Student: The target is the RCK C-terminal domain-containing protein from Prolixibacter bellariivorans, with this sequence: MLIPKQNNILNEIPNLEIIALKVEPISPLISQSLAEVQFRRTCGVTLLALKRGEELHEHPPANTIFREGDIAYVLGKPEQVARAVELFAHAGAE

The starting minibinder is: SRRERRRRLRRELRRVVRQYHAFRARYAASGGLSDEEFDEIEDPFVKVLSRVLKEFLEVLEEEQ

The two are predicted to dock like this:
């Protein structure tokens, strides 16, 4: 199974990635807030921005609730990003 | 120009990411902060990163 992942936006910074991750329909993130997910504690990544439809929200507040189709821009090391991907794509269900 | 702004924003993004990465590395080495204390200290870094990223992404969308 292929895990949906976009190319690293940063380029040229070793061992750090900024990646766009889509909230898939079966993602456990749906209906959870940023405060509840706690990306740094859970995966080690930092959420920088959230794109919903046409709107790009920088540094969204902690009470922001994830919806299907949201695009999260996360910063982290490759292994941290890999852990985050599983939350967005529900990769563990294969 | 838009091309010039894109280049400046990418350079700034890299610069701010390096500063944040150095901060995170110092935190990992020092330890001892609660999650809430760390959130307060990192918040200014994350705000700047997020703003620069948003500006960069907006320039990219304008090229579409």
């Amino acid at each position: 199974m292929l895990i949906p992942k976009q190319n690293n936006i940063l380029n040229e910074i070793p061992n750090l990635e900024i990646i766009a991750l889509k909230v898939e329909p079966i993602s456990p993130l749906i209906s959870q807030s940023l405060a509840e997910v706690q990306f740094r504690r859970t995966c080690g990544v930092t959420l920088l921005a959230l794109k919903r439809g046409e709107e790009l929200h920088e540094h969204p507040p902690a009470n922001t609730i994830f919806r299907e189709g949201d695009i999260a821009y996360v910063l982290g090391k490759p292994e941290q990003v890999a852990r985050a991907v599983e939350l967005f794509a529900h990769a563990g269900a294969e | 120009s838009r091309r010039e702004r894109r280049r400046r924003l990418r350079r700034e993004l890299r610069r701010v990411v390096r500063q944040y990465h150095a901060f995170r590395a110092r935190y990992a080495a020092s330890g001892g902060l609660s999650d809430e204390e760390f959130d307060e200290i990192e918040d200014p870094f994350v705000k700047v990163l997020s703003r620069v990223l948003k500006e960069f992404l907006e320039v990219l969308e304008e090229e579409q």

Tutor: Every structure and every effect on binding discussed here is predicted by computation, not measured.

Student: What does p.Val46Tyr do? This valine, in the binder's second helix, rests against target Thr46 and His59.

Tutor: Predicted binding is much weaker, so the starting design remains the baseline. Tyrosine adds contacts with target Leu47 and Leu48, including a hydrogen bond to the Leu47 backbone, but binder Arg24 stops packing against target Arg40. The ring may be too bulky to fit without disturbing the interface elsewhere.

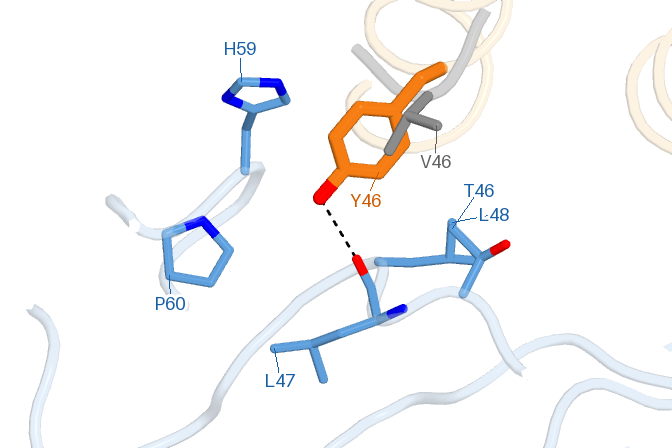
The p.Val46Tyr site with target Thr46, Leu47, Leu48 and His59, showing the old side chain in gray, the new in orange and target residues in blue. Here and below, any dashes link polar atoms that lie close in one sampled model; the text goes by what most predictions agree on, which may be fewer bonds.

Student: In the first helix, Val17 touches target Leu10 and Ile13. What about p.Val17Ala?

Tutor: The modelled interface improves, and this mutant becomes the baseline. Alanine keeps only the Leu10 contact, but binder Arg14 now packs against Leu10 and hydrogen-bonds to its backbone, while binder His21 reaches target Lys77. A smaller side chain probably lets the helix settle better against this loop.

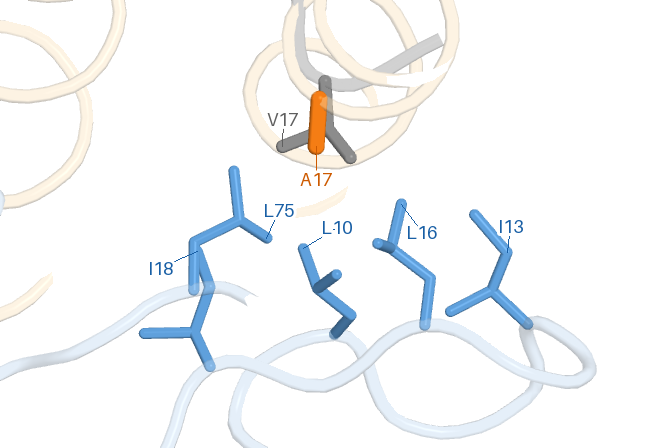
The p.Val17Ala site with target Leu10, Ile13 and Leu16.

Student: Binder Tyr20 lies against target Thr46 and Leu75 and hydrogen-bonds to the threonine. How does p.Tyr20His fare?

Tutor: It is predicted to boost binding and joins Ala17 in the baseline. Histidine retains the Leu75 contact and lets go of target Thr46, which now hydrogen-bonds to binder Glu42. The shorter ring may simply suit the available space better.

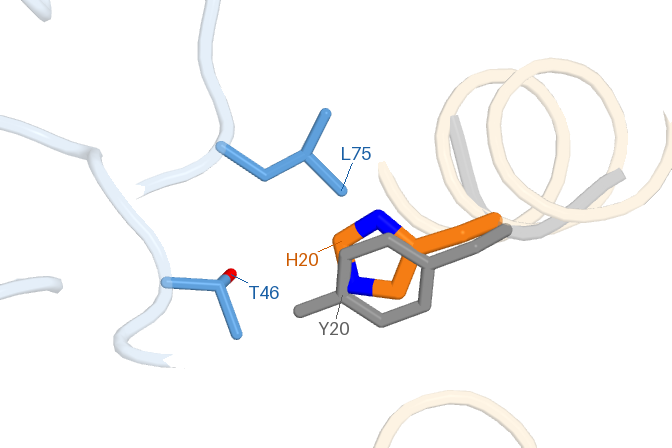
The p.Tyr20His site with target Thr46 and Leu75.

Student: Suppose p.His20Arg comes with p.Lys47Arg. The histidine touches target Leu75, and the lysine touches target His59.

Tutor: The pair is expected to reduce affinity and is not kept. Both contacts survive, and Arg20 hydrogen-bonds to target Thr46. However, binder Arg24 loses its hold on target Arg40, Gly44 and Thr46, and binder Glu61 comes near the like-charged target Glu54. Arg20 might displace its neighbour Arg24, though the two replacements cannot be judged separately.

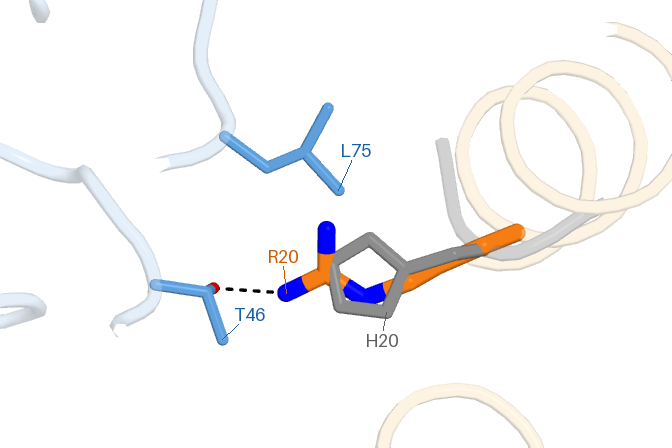
The p.His20Arg site with target Thr46 and Leu75.

Student: What happens with p.Phe38Thr, where the binder's ring lies against target Arg40?

Tutor: The predicted effect is negative, so Phe38 stays. Threonine still touches Arg40, but binder Arg24 now sits close to that positive charge, and binder Glu42 loses its hydrogen bond to target Thr46. An aromatic face is a good partner for arginine, and a small polar group is probably a poor substitute.

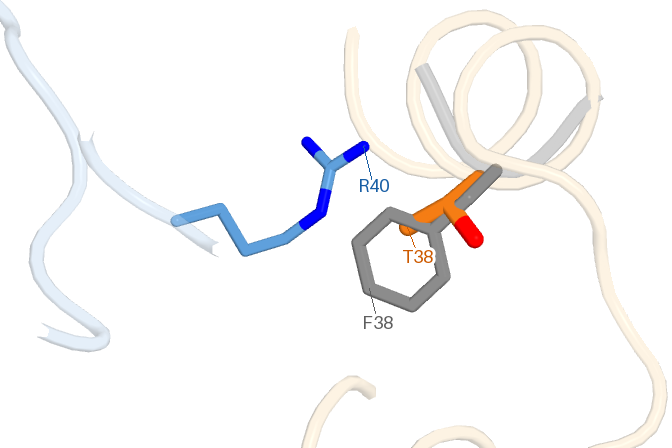
The p.Phe38Thr site with target Arg40.

Student: Binder Arg10 hydrogen-bonds to the backbone of target Ile9 and touches Asn11. What if p.Arg10Glu reverses its charge?

Tutor: The modelled interface deteriorates, and the baseline stands. Glutamate finds no lasting partner. Binder Arg14 trades target Leu10 for a salt bridge with Glu12, and binder Leu53 leaves target Ile9. Glutamate cannot donate a hydrogen bond to a backbone carbonyl as arginine can, which likely loosens the grip on this loop.

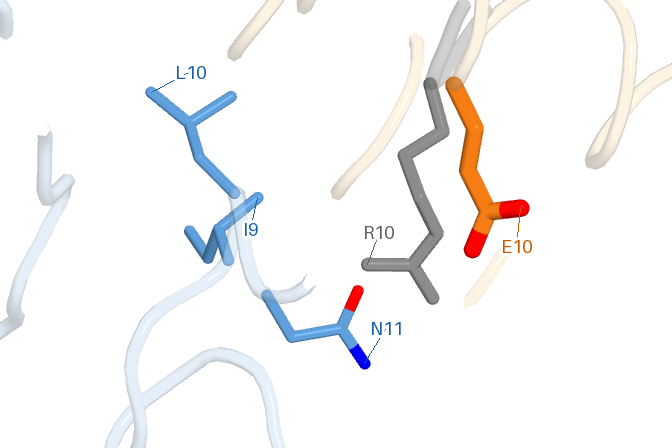
The p.Arg10Glu site with target Ile9, Leu10 and Asn11.

Student: And p.His21Phe? The binder's histidine contacts target Leu16 and Lys77.

Tutor: Predicted binding is weaker, so we keep His21. Phenylalanine touches the same two residues, leaving the contacts unable to explain the difference.

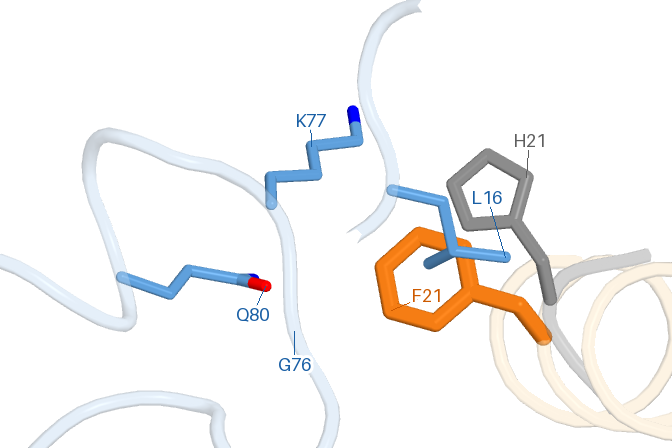
The p.His21Phe site with target Leu16 and Lys77.

Student: In the second helix, Lys54 leans on target Leu56. What comes of p.Lys54Arg?

Tutor: The predicted effect is about neutral, and the baseline keeps lysine. Arginine retains Leu56 and adds a salt bridge with target Glu58. Such pairs often gain little at a protein surface, where water competes for both charges.

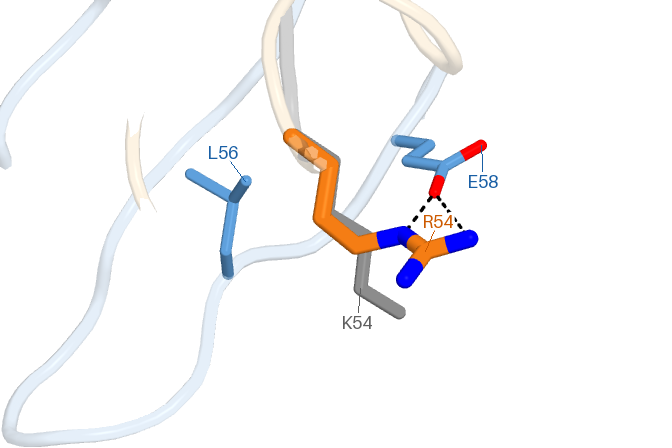
The p.Lys54Arg site with target Leu56 and Glu58.

Student: Binder Leu49 sits against target Leu48. How does p.Leu49Phe compare?

Tutor: It is predicted to diminish binding sharply and is dropped. The ring touches target Ile18 and Leu75 as well as Leu48, yet binder Arg10 loses target Asn11 and binder His21 loses target Lys77. The chemistry matches this hydrophobic patch, but the extra volume may push the first helix out of position.

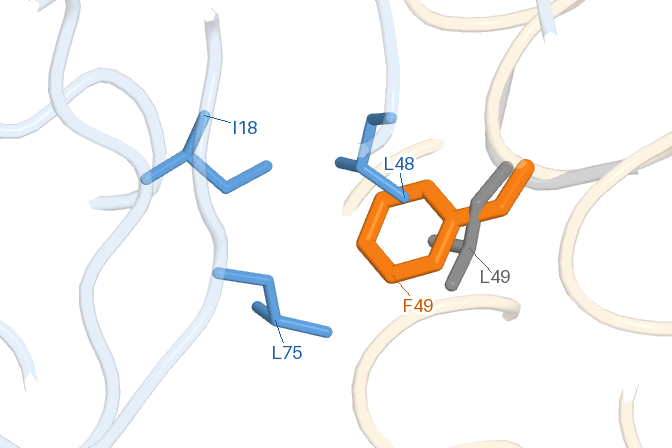
The p.Leu49Phe site with target Ile18, Leu48 and Leu75.

Student: Back in the first helix, Arg18 touches target Ile13. What does p.Arg18Met do?

Tutor: Expected affinity is essentially unchanged, so Arg18 remains. Methionine only grazes target Leu16. Apparently neither the positive charge nor the Ile13 contact is essential here.

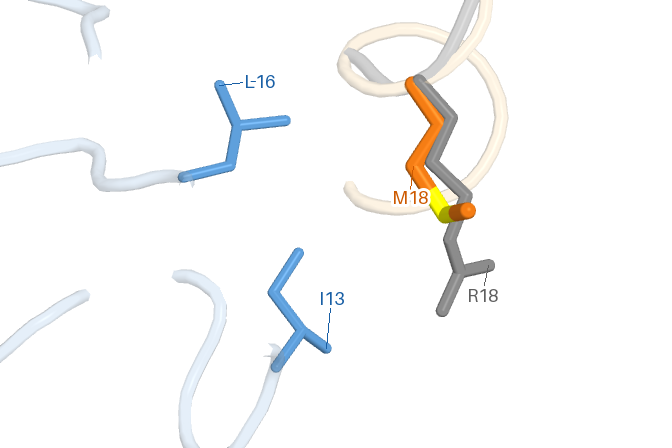
The p.Arg18Met site with target Ile13 and Leu16.

Student: Returning to binder Phe38 and its contact with target Arg40, what about p.Phe38Gln?

Tutor: This mutant is expected to reduce affinity and is set aside. Glutamine hydrogen-bonds to Arg40, but as with threonine, binder Arg24 ends up near that arginine and binder Glu42 loses target Thr46. The shared pattern suggests that the ring helps organize this charged cluster in a way a hydrogen bond cannot.

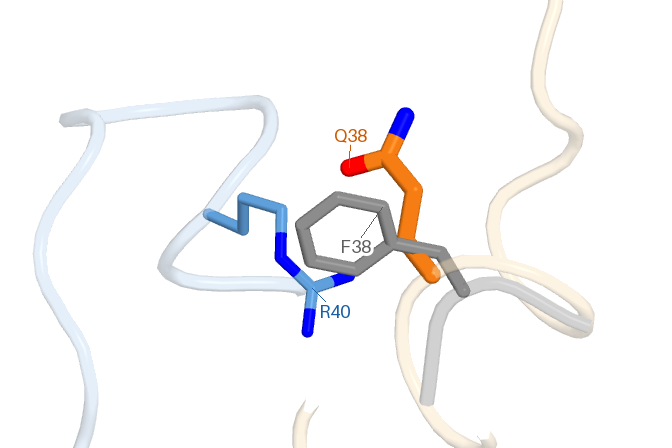
The p.Phe38Gln site with target Arg40.

Student: Binder Asp43 hydrogen-bonds to target His59. What is the effect of p.Asp43Tyr?

Tutor: Predicted binding stays about the same, as does the baseline. Tyrosine packs against His59, while binder Lys47 loses its contact there. The gains and losses around the histidine seem to cancel.

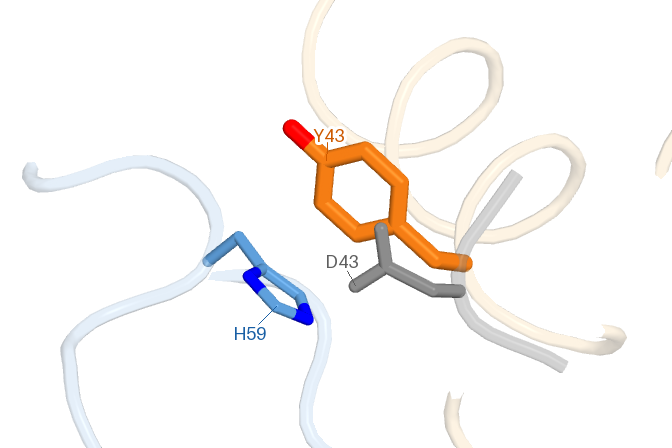
The p.Asp43Tyr site with target His59.

Student: What if binder Arg18, beside target Ile13, undergoes p.Arg18Asp?

Tutor: The modelled interface deteriorates badly, so arginine stays. Aspartate only brushes target Ile13 and Leu16. Binder Arg14 swaps target Leu10 for a salt bridge with Glu12, and binder Arg10 loses target Asn11. Since methionine is tolerated, the likely trouble is aspartate itself: it is short, negatively charged beside hydrophobic residues, and poor at supporting a helix.

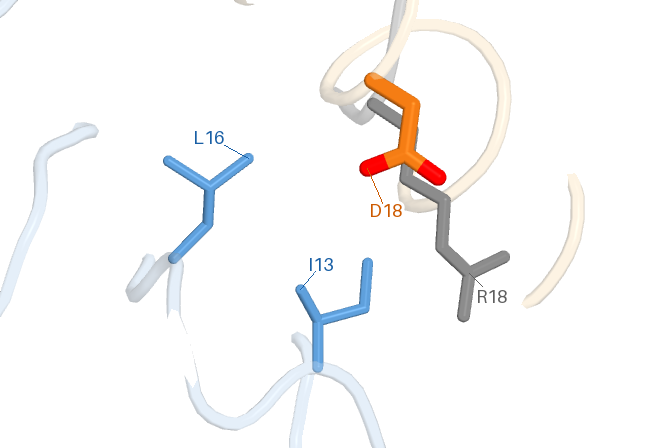
The p.Arg18Asp site with target Ile13 and Leu16.

Student: Consider p.Lys47Asn with p.Ser50Ala. Both binder residues touch target His59, and the serine also contacts Glu58 and hydrogen-bonds to the Leu48 backbone.

Tutor: Predicted binding is stronger, and both enter the baseline. Asn47 hydrogen-bonds to His59, while Ala50 keeps only the Glu58 contact. Asparagine may give the histidine a better partner, and alanine favors a helix, but neither replacement appears alone, so the credit belongs to the pair.

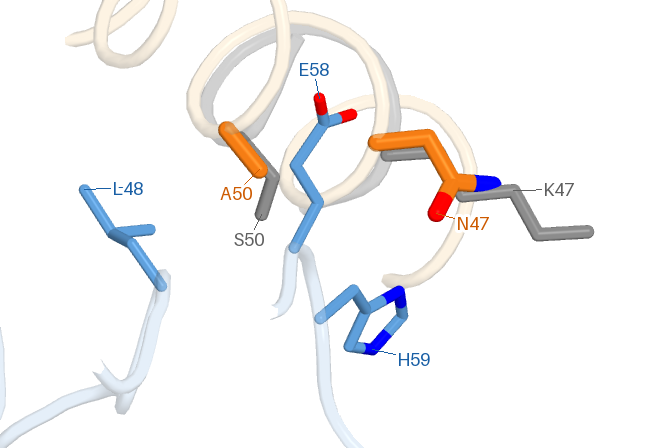
The p.Lys47Asn and p.Ser50Ala sites with target Leu48, Glu58 and His59.

Student: Binder Glu42 forms a salt bridge with target Arg40 and a hydrogen bond with Thr46. How does p.Glu42Asp turn out?

Tutor: The predicted effect is negligible, and Glu42 is retained. The shorter aspartate makes no stable contact with the target, so those two interactions seem less important than they look. Binder Asp35 and Asp39 also pair with Arg40 in the baseline and may cover the loss.

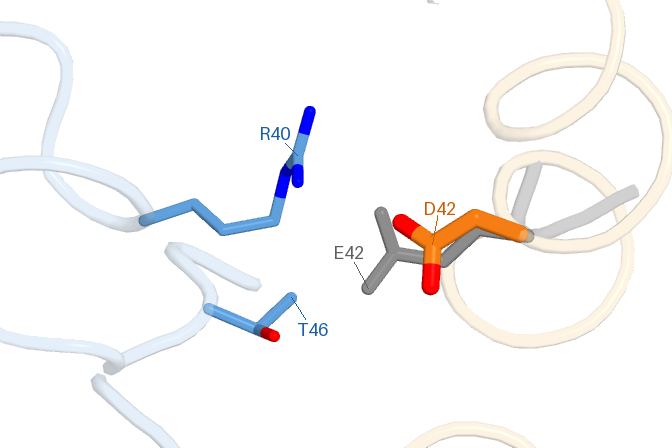
The p.Glu42Asp site with target Arg40 and Thr46.

Student: What about p.Leu13Ile together with p.Leu53Val? Binder Leu13 lightly touches target Ile9, Leu10 and Ile18, while binder Leu53 packs against target Ile9, Leu48 and Tyr73.

Tutor: They are predicted to diminish binding greatly, and both leucines stay. Ile13 of the binder contacts target Ile9, but Val53 only skims target Ile9, Ile18 and Leu48 and no longer reaches Tyr73. Binder Arg10 and Arg14 also lose contacts with target Leu10. Valine may leave the patch underfilled, and both new residues suit helices less well than leucine, though their shares of the loss are unknown.

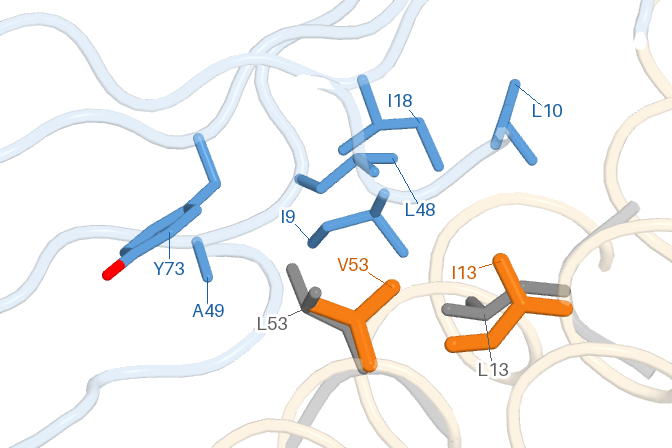
The p.Leu13Ile and p.Leu53Val sites with target Ile9, Leu10, Ile18, Leu48 and Tyr73.

Student: Binder Phe38 and Glu42 both engage target Arg40, and the glutamate also bonds to Thr46. What follows from p.Phe38Leu with p.Glu42Gly?

Tutor: Predicted binding is far weaker, so the baseline holds. Neither new residue keeps a lasting target contact. Binder Asp35 loses its salt bridges to target Arg40 and Arg41, and binder Arg24 its hydrogen bond to the target Gly44 backbone. Removing the ring while adding a flexible glycine may unsettle this part of the helix, but the blame cannot be divided.

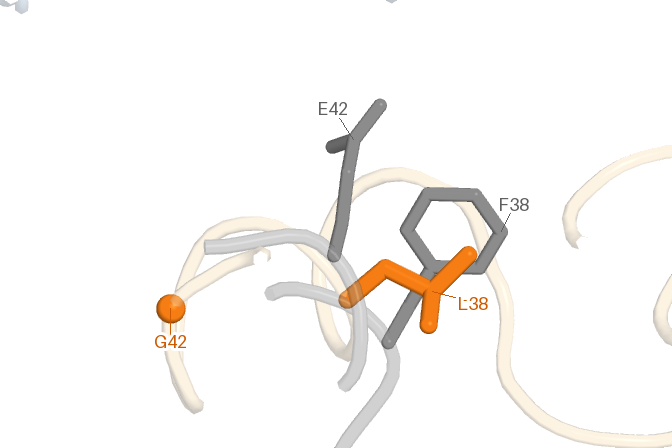
The p.Phe38Leu and p.Glu42Gly sites, with the old binder laid onto the new pose and no target residue near enough to draw.

Student: In the current baseline, binder Val46 touches target Leu48 and His59. What does p.Val46Phe do?

Tutor: The predicted effect is strongly negative, and valine stays. Phenylalanine keeps both contacts and adds target Thr46, and binder Leu13 packs more firmly on target Leu10 and Ile18. However, binder Glu42 loses target Thr46 and binder Asp43 loses target His59. With tyrosine faring similarly, ring size looks like the problem, whether or not there is a hydroxyl.

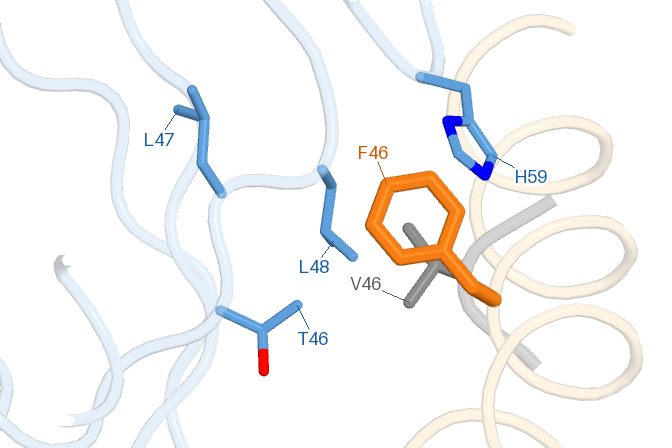
The p.Val46Phe site with target Thr46, Leu47, Leu48 and His59.

Student: Which design is best overall?

Tutor: The one carrying p.Val17Ala, p.Tyr20His, p.Lys47Asn and p.Ser50Ala. Its interface is confidently modelled, and its predicted binding is much stronger than that of the starting design. Its sequence is: SRRERRRRLRRELRRVARQHHAFRARYAASGGLSDEEFDEIEDPFVNVLARVLKEFLEVLEEEQ

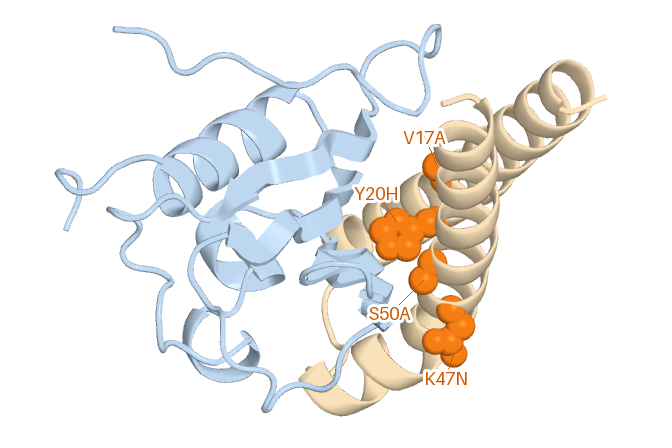
The whole final complex, with the target in pale blue, the binder in pale orange and the side chains that differ from the start as orange spheres.

Student: So what does this target want from a binder?

Tutor: The predictions favor modest aliphatic side chains over the target's hydrophobic strands: binder Val46, Leu49 and probably Leu53 around target Leu48. Along the target loop from Ile9 to Leu16, they favor Arg10 and Arg14 bonding to the backbone, a small Ala17, and His21, with His20 beside target Leu75. Target Arg40 is best met by the aromatic Phe38, with acidic residues nearby. Near target Glu58 and His59, the favored combination is Asn47 with Ala50.

On the binder, the predictions argue against aromatic rings at 46 and 49, acids at 10 and 18, and polar substitutes for Phe38. Positions 42, 43 and 54 tolerate the single replacements tried. Above all, they favor a fit that preserves neighbouring interactions over one that merely adds contacts.